# Side-chain requirements of a minibinder for a Collinsella HEPN domain protein

The surface considered here belongs to a RiboL-PSP-HEPN domain-containing protein from an unclassified Collinsella. It is formed by several helical segments and an adjoining loop, and it mixes hydrophobic side chains with polar and charged groups. The binder is a helical miniprotein of 88 residues.

Target sequence: MDTLSLKPQIDLFEQSMSELELLLKSANIFEQIGDRELNPSPDDILSKTAKGISFVFLFSAYEQLLKGTVRAVLETANSYRGKLKNMQDGFIAAALNSSFRSYADAANVKTKICNVKGVRSLLDSYVRDLKFTDYFPDDGSYMKSTQVRTICNLFDLGDPAPILGRAWSHIDDFQDKRNAIAHGSVLPSTIGENYSALDIETFYTGWRDGWVAFAEHTEKESLNPRFWTRR

Starting binder sequence: SLPIFESLFQIYIEFSERRPDDPEAVVEMQKLLARLLLYMKEKGLLDNVSEEDVIEALKKMEKKASEKQKPVIRDAIELARKIFKAAQ

The two are predicted to dock like this:
């Protein structure tokens, strides 16, 4: 069975975060700590816009990391050469989700019985074609802290709150701000005017550290064979 | 640099798509995005990103887009051209 590596996902996340840092420095947000009067923003509306956009970028980087992490876990699980029934429940659930949807949609008992035979066949077959679409619907749904908790429960990653630290408390709020901007309810500058440079730096630092720690925690947990298989 | 452009234009595309009845709000979003990108270019943060790189990325997004999104992405391409022209 292959070893899980999240280095590509972490590298992409850190690159995205570094680009946001460069944006915030160019708007004099990060460089204003302790010396704001000597380094004024050249355009107040630009500073507010950059602050507002930072929430959207923080959310996008997180979405990419979390989806990439789940995708990498499932792709690594596809390297298991045993039967699906021998895997932990999260992988069984991922593999059987379309079968359960078909069962729920079936019009009659005969079709439901055929679906049950399909489930039994899948459990006795080798692992293949694991998909995580049902944990992250393609219909434009947004990810909340409850979805993060659900993923942690499915893959036995433990409580996400102490791992994410400060980032945990901001997931729903950053999603709400992203949604408000993307849905056209508010301009980024209107959100940004409510936050100091220190607020944004605190959000940035906590977000970066928390999500890297989450990905590293997932890698560490995956070193245990019981992450993948029951025994 | 290119991922930050993609994120900013994705936000613009989603904002524009969801506000068909408020064109003034879309124009304000365009102005704010253009000012932010011009500011970044003046500070040298976009030195590794060409107009052609941005246009190519947006055209890739257009290929994947729904028919409803394609006109909005074409408008985003024109906005990108205006931004890079104004930065000369």
């Amino acid at each position: 069975m292959d070893t899980l590596s999240l280095k590509p996902q972490i590298d992409l996340f850190e690159q995205s975060m570094s680009e946001l840092e460069l944006l915030l420095k160019s708007a004099n947000i990060f460089e204003q700590i302790g010396d704001r009067e000597l380094n004024p923003s050249p355009d107040d509306i630009l500073s507010k816009t950059a602050k507002g956009i930072s929430f959207v970028f923080l959310f996008s980087a997180y979405e990419q990391l979390l989806k990439g992490t789940v995708r990498a876990v499932l792709e690594t699980a596809n390297s298991y050469r045993g039967k699906l029934k021998n895997m932990q429940d999260g992988f069984i659930a991922a593999a059987l989700n379309s079968s359960f949807r078909s069962y729920a949609d079936a019009a009659n008992v005969k079709t439901k019985i055929c679906n049950v035979k399909g489930v039994r066949s899948l459990l006795d077959s080798y692992v293949r074609d694991l998909k995580f679409t049902d944990y992250f619907p393609d219909d434009g749904s947004y990810m909340k802290s409850t979805q993060v908790r659900t993923i942690c429960n499915l893959f036995d990653l433990g409580d996400p709150a102490p791992i994410l630290g400060r980032a945990w408390s901001h997931i729903d709020d950053f999603q709400d701000k992203r949604n408000a901007i993307a849905h056209g309810s508010v301009l980024p500058s209107t959100i940004g005017e409510n936050y100091s440079a220190l607020d944004i730096e605190t959000f940035y630092t906590g977000w970066r550290d928390g999500w890297v720690a989450f990905a590293e925690h997932t890698e560490k947990e995956s070193l245990n064979p019981r992450f993948w298989t029951r025994r | 640099s290119l991922p930050i452009f993609e994120s900013l234009f994705q936000i613009y595309i989603e904002f524009s798509e969801r506000r068909p009845d408020d064109p003034e709000a879309v124009v304000e979003m365009q102005k704010l995005l253009a000012r932010l990108l011009l500011y970044m270019k003046e500070k040298g943060l976009l030195d590794n990103v060409s107009e052609e790189d941005v246009i190519e990325a947006l055209k890739k997004m257009e290929k994947k887009a729904s028919e409803k999104q394609k006109p909005v992405i074409r408008d985003a391409i024109e906005l990108a051209r205006k931004i890079f022209k104004a930065a000369q």

All structures and effects on binding described here are computed predictions, and none has been measured. Each mutant is made from, and compared with, the best design so far, termed the working design.

## 1. Ser7 to Gln

Ser7, in the binder's first helix, is changed to Gln. The serine has no assignable contacts, because the starting design cannot be placed reliably on the target. The predicted verdict is improved binding, and the mutation is kept. Gln7 rests against target Phe57 and hydrogen bonds to target Ser60, suggesting that its longer side chain spans a gap that serine cannot.

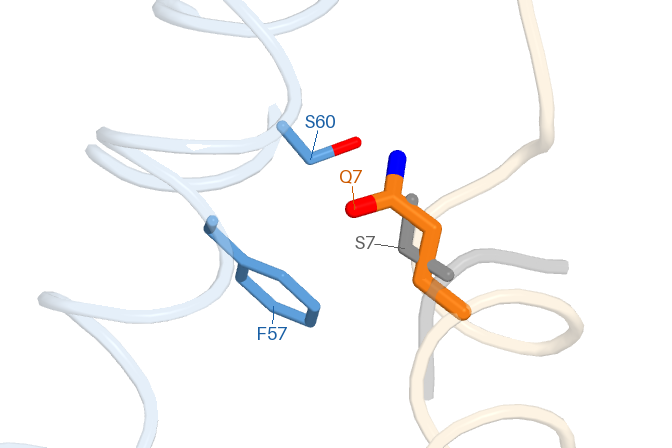
Binder Ser7 (gray) to Gln (orange), with target Phe57 and Ser60 in blue. These views use one predicted model apiece and draw its polar contacts as dashes; only those that persist from model to model count as bonds in the text.

## 2. Glu14 to Lys

Glu14 of the binder's first helix, which forms a salt bridge with target Arg178 and touches target Ala182, becomes Lys. This mutant is expected to bind far less avidly than the working design and is discarded. It has no well-defined binding mode, plausibly because the charge reversal turns attraction to the arginine into repulsion.

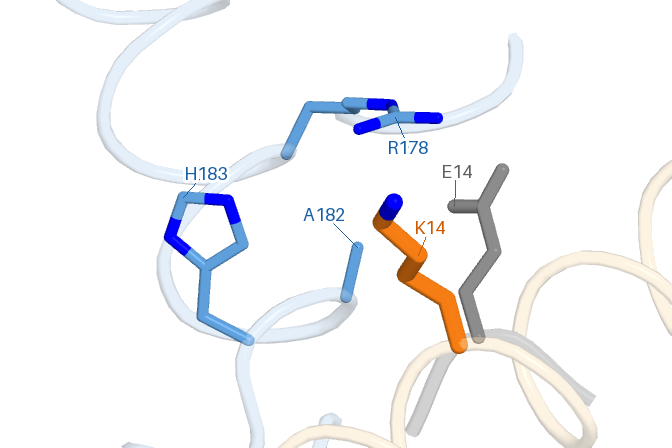
Glu14 to Lys, superimposed on the earlier pose, with target Arg178, Ala182 and His183.

## 3. Lys43 to Tyr

In the binder's second helix, Lys43 lies against target Ser26 and is replaced by Tyr. In the model, this leaves the binder much worse at binding, so Lys stays. The mutant cannot be positioned with confidence; a bulky, rigid ring may be hard to accommodate here.

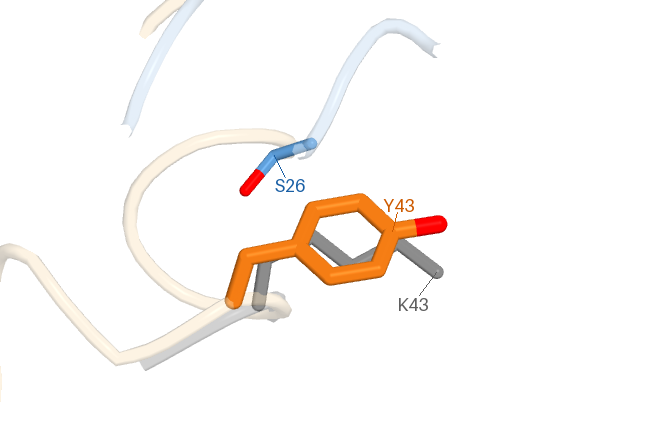
Lys43 to Tyr, overlaid on the earlier pose beside target Ser26.

## 4. Phe15 to Gln

Binder Phe15, in the first helix, is mutated to Gln. The phenylalanine contacts target Gly184 and Leu187 and shares a main-chain hydrogen bond with target Ala182. With Gln15, the binder is predicted to grip the target far better, and this becomes the working design.

Gln15 hydrogen bonds to the backbone of target Ile181 and Val186, so an amide probably satisfies polar groups that a phenyl ring cannot. Binder Ile11 and Tyr12 also reach target Ile53, and Tyr12 meets target Pro188, while binder Arg18 and Arg19 lose their packing against target His183 and Gly184, respectively.

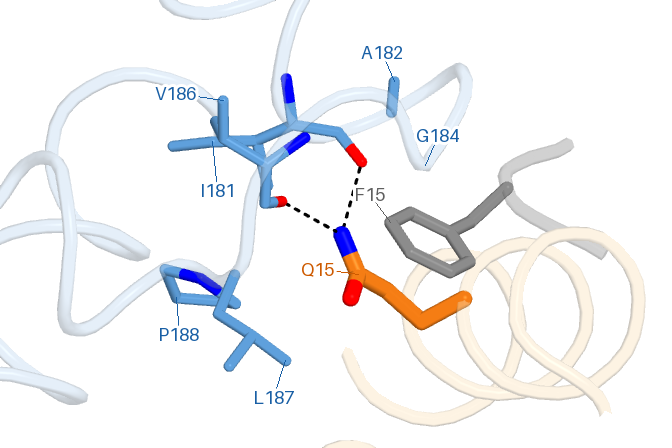
Phe15 to Gln, with target Ile181, Ala182, Gly184, Val186, Leu187 and Pro188.

## 5. Tyr39 to Leu

Leu replaces Tyr39, which extends from the binder's second helix across target Leu22, Lys25 and Ser26. The computed effect is strongly detrimental, and Tyr is retained. Leu39 touches the same residues, so its partners alone do not explain the result. The smaller side chain may seat the binder differently, since hydrogen bonds from binder Ile4 to target Glu19 and from binder Glu28 to target Thr49 disappear.

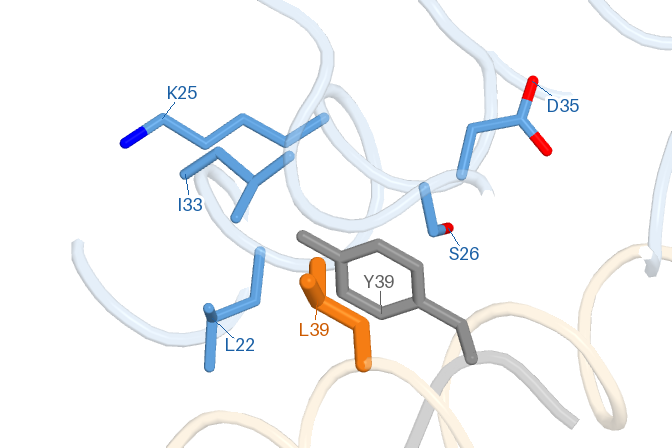
Tyr39 to Leu, with target residues including Leu22, Lys25 and Ser26.

## 6. Leu45 to Tyr

Leu45, a binder loop residue that only grazes target Leu22, is changed to Tyr. The mutation is expected to leave the binder attached much less tightly and is not adopted. Tyr45 makes fuller contact with that leucine, and target Ile53 exchanges binder Tyr12 for Met29 and Leu32, while Tyr12 also leaves target Pro188. These mixed changes offer no clear cause.

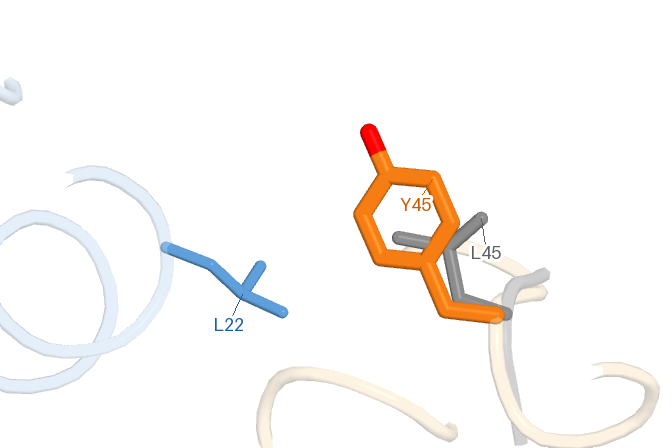
Leu45 to Tyr beside target Leu22.

## 7. Leu8 to Ala and Arg19 to Lys

Binder Leu8, a first-helix residue resting on target Phe57, becomes Ala, and binder Arg19, a loop residue against target Leu187, becomes Lys. Predicted binding is greatly worsened, and neither mutation is kept.

Ala8 only brushes target Ile53 and Phe57, and Lys19 finds no lasting partner. Binder Glu28 also loses its hydrogen bond to the backbone of target Ser189. Reduced packing at either mutated site could be responsible.

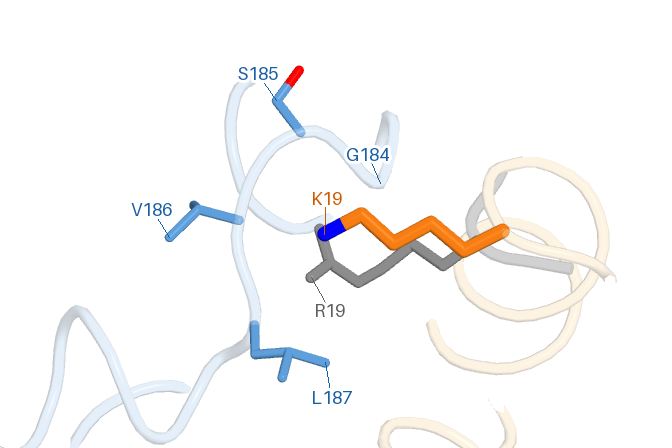
Arg19 to Lys, with target Gly184, Ser185, Val186 and Leu187.

## 8. Ile4 to Asp and Leu32 to Met

Asp replaces Ile4 in the binder's first helix, and Met replaces Leu32 in its second. Ile4 contacts target Glu19, Leu23 and Phe57, with a backbone hydrogen bond to that glutamate; Leu32 sits among target Leu23, Leu46, Thr49 and Ala50. The double mutant is predicted to bind far less avidly than the working design and is set aside.

No reliable complex emerges. Aspartate would bring negative charge close to a glutamate and to nonpolar surface, a plausible penalty, although the methionine may also contribute.

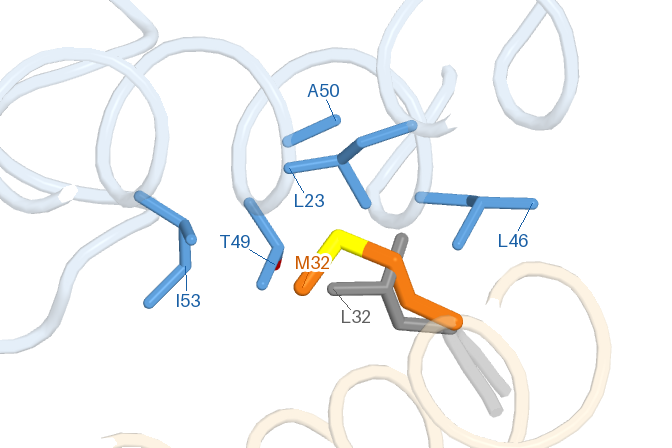
Leu32 to Met, with target Leu23, Leu46, Thr49, Ala50 and Ile53.

## 9. Ile4 to Met and Lys43 to Gln

Binder Ile4, still against target Glu19, Leu23 and Phe57, is changed to Met, while binder Lys43, by now without a persistent target contact, is changed to Gln. In the model, the pair appears to make the binder better at binding, and both mutations are carried forward.

Met4 lies against target Glu19 and Phe57, whereas Gln43 has no stable partner. Binder Gln7 regains its hydrogen bond to target Ser60, and binder Met29 and Leu32 replace Tyr12 on target Ile53. A flexible nonpolar side chain may help the first helix settle, but neither mutation can be credited alone.

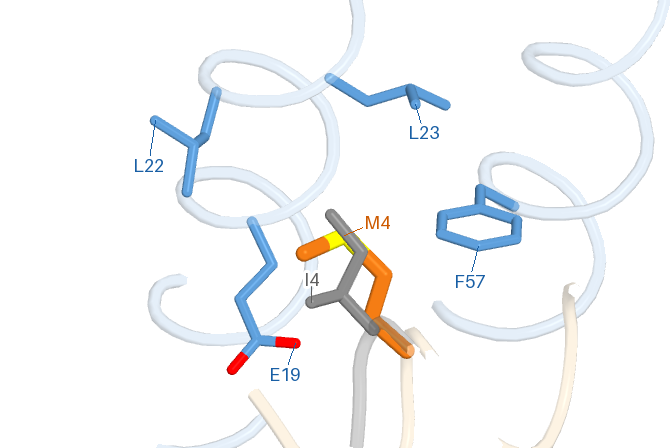
Ile4 to Met, with target Glu19, Leu22, Leu23 and Phe57.

## 10. Gln15 to Asn

Asn replaces binder Gln15, which hydrogen bonds to the backbone of target Ile181 and Val186 and touches target Gly184. With Asn15, the modelled grip is far weaker, so Gln remains. The mutant lacks a dependable placement. Asparagine offers the same amide on a chain one methylene shorter, which suggests that reach matters as well as polarity.

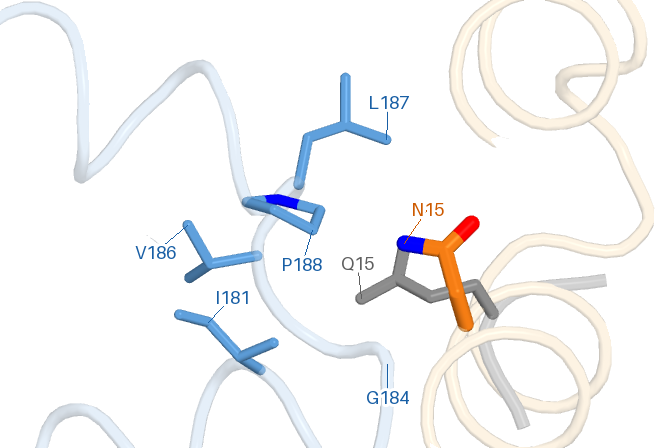
Gln15 to Asn, superimposed on the earlier pose, with target residues including Ile181, Gly184 and Val186.

## 11. Tyr39 to Leu

Binder Tyr39, still covering target Leu22, Lys25 and Ser26, is mutated to Leu in the updated working design. The change is computed to be highly detrimental and is rejected. Leu39 reaches only target Ser26, and binder Glu28 loses hydrogen bonds to target Thr49 and Ser189. As in mutant 5, the disturbance extends to Glu28, suggesting that the ring helps to position the whole second helix.

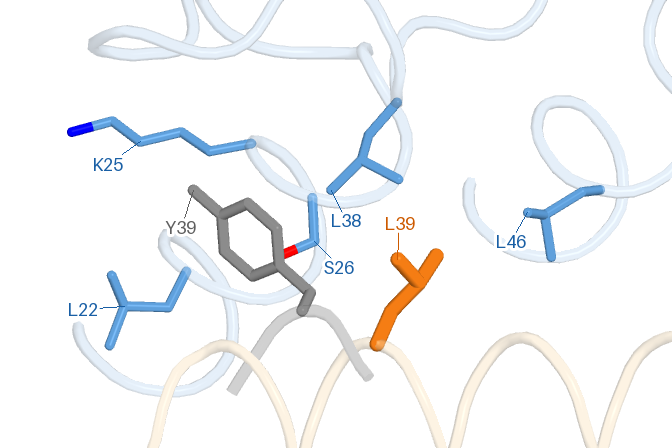
Tyr39 to Leu, with target Leu22, Lys25, Ser26, Leu38 and Leu46.

## 12. Ser1 to Asp and Leu36 to Phe

The binder's terminal Ser1, whose backbone hydrogen bonds to target Glu19, becomes Asp. Its second-helix Leu36, against target Leu22 and Leu23, becomes Phe. The resulting binder is expected to hold much less tightly, and the working design stands.

Asp1 scarcely meets the glutamate, and although Phe36 keeps the leucine's partners, binder Met40 leaves target Leu22. Charge repulsion, crowding by the ring, or both could account for the loss.

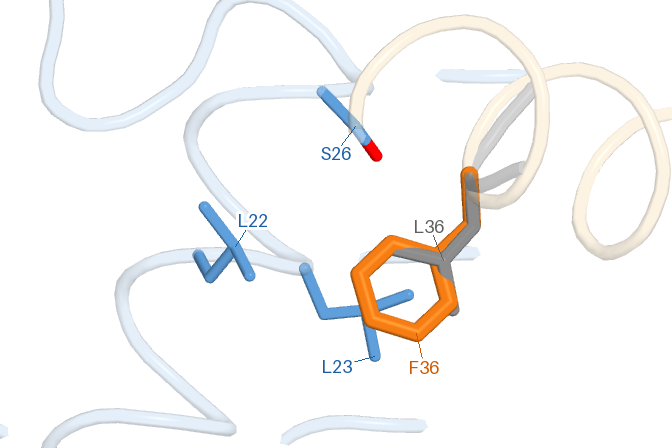
Leu36 to Phe, with target Leu22, Leu23 and Ser26.

## 13. Leu32 to Arg and Arg35 to Leu

In the binder's second helix, Leu32 becomes Arg and Arg35 becomes Leu. Leu32 nestles among target Leu23, Leu46, Thr49, Ala50 and Ile53, while Arg35 lies along target Ser26 and Leu46 and hydrogen bonds to the serine's backbone. The predicted verdict is much poorer binding, and the exchange is dropped.

The model finds no convincing arrangement. The exchange would put a charge in a largely hydrophobic pocket and remove a hydrogen-bonding side chain, and either may be costly.

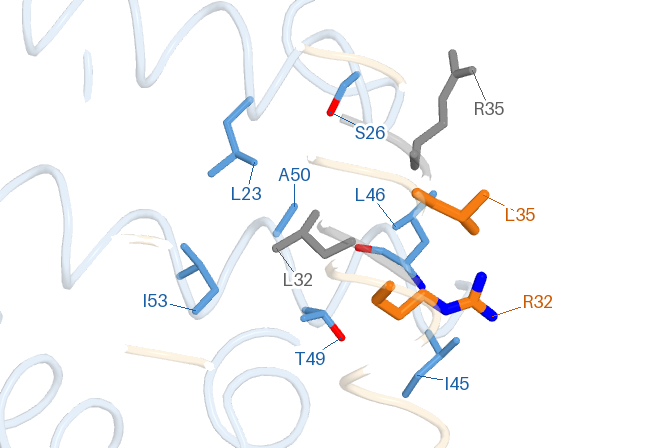
Leu32 to Arg and Arg35 to Leu, overlaid on the earlier pose, with target residues including Leu23, Ser26, Leu46 and Ile53.

## 14. Leu32 to Glu

Binder Leu32, in the same pocket, is changed on its own to Glu. This mutant is predicted to bind far less avidly than the working design, which keeps Leu.

The binder shifts, with Glu32 hydrogen bonding to target Thr49 and Ser189 and touching target Leu187. Binder Gln15 loses its bonds to the target backbone. The carboxylate probably favors polar partners over the pocket, at the expense of the established interface.

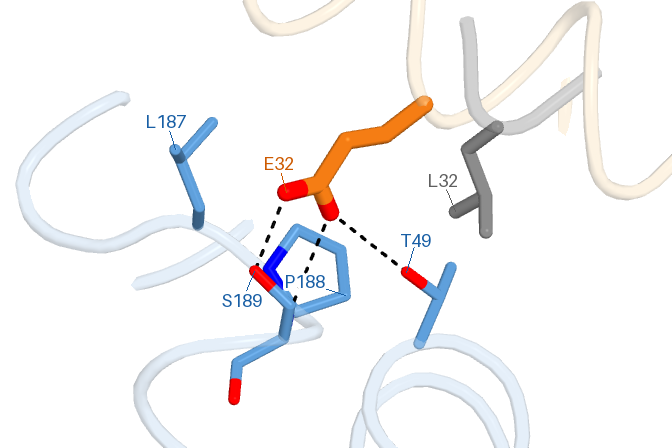
Leu32 to Glu, with the earlier binder overlaid on the new pose near target Thr49, Leu187, Pro188 and Ser189.

## 15. Arg35 to Gln

Gln replaces binder Arg35, which contacts target Ser26 and Leu46 and bonds to the serine's backbone. In the model, the binder appears about as good at binding as before, and Arg is retained. Gln35 reproduces these interactions, suggesting that the position can do without a positive charge.

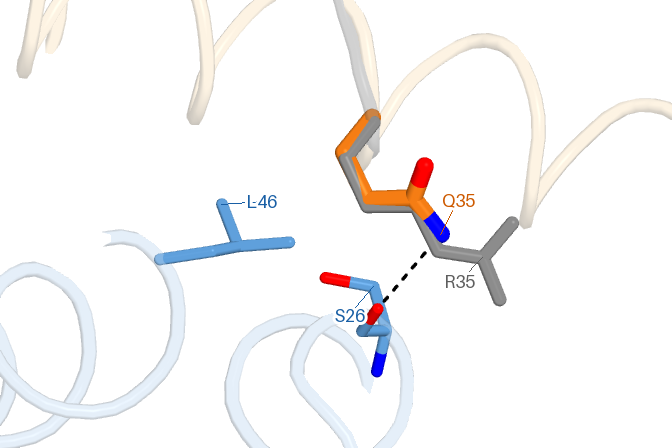
Arg35 to Gln, with target Ser26 and Leu46.

## The resulting design and the preferences of the target

The best design overall is mutant 9, which carries Ile4 to Met, Ser7 to Gln, Phe15 to Gln and Lys43 to Gln. It is predicted to bind far better than the starting design, through a confidently modelled interface.

Final binder sequence: SLPMFEQLFQIYIEQSERRPDDPEAVVEMQKLLARLLLYMKEQGLLDNVSEEDVIEALKKMEKKASEKQKPVIRDAIELARKIFKAAQ

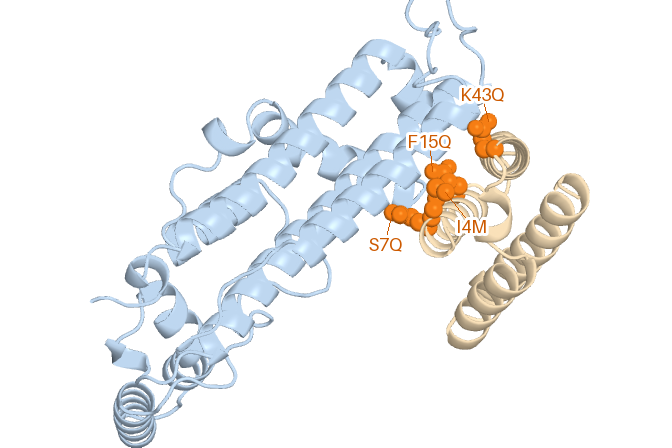
The final complex, with the target pale blue, the binder pale orange and the side chains that differ from the start as orange spheres.

The predictions favor a binder that lays two helices across the target's hydrophobic surface. Binder Met4, Leu8 and Ile11 cover the region around target Ile53, Val56 and Phe57. Binder Leu32 fills the pocket between target Leu23, Leu46 and Ile53, while binder Leu36 and Tyr39 cover target Leu22, with tyrosine clearly preferred to leucine at position 39.

Around this core, the models favor polar side chains long enough to reach their partners: binder Gln7 for target Ser60, and especially binder Gln15 for the backbone of target Ile181 and Val186. Binder Arg18, Arg19 and Glu28 add hydrogen bonds in and around the target loop, and either Arg or Gln serves at binder position 35.

In the binder, the predictions argue against charge at position 32, lysine at 14, an aromatic ring or shorter amide at 15, and tyrosine at 43 or 45. Acidic residues near target Glu19, alanine at binder position 8 and phenylalanine at 36 also look unfavorable, although that evidence comes only from double mutants.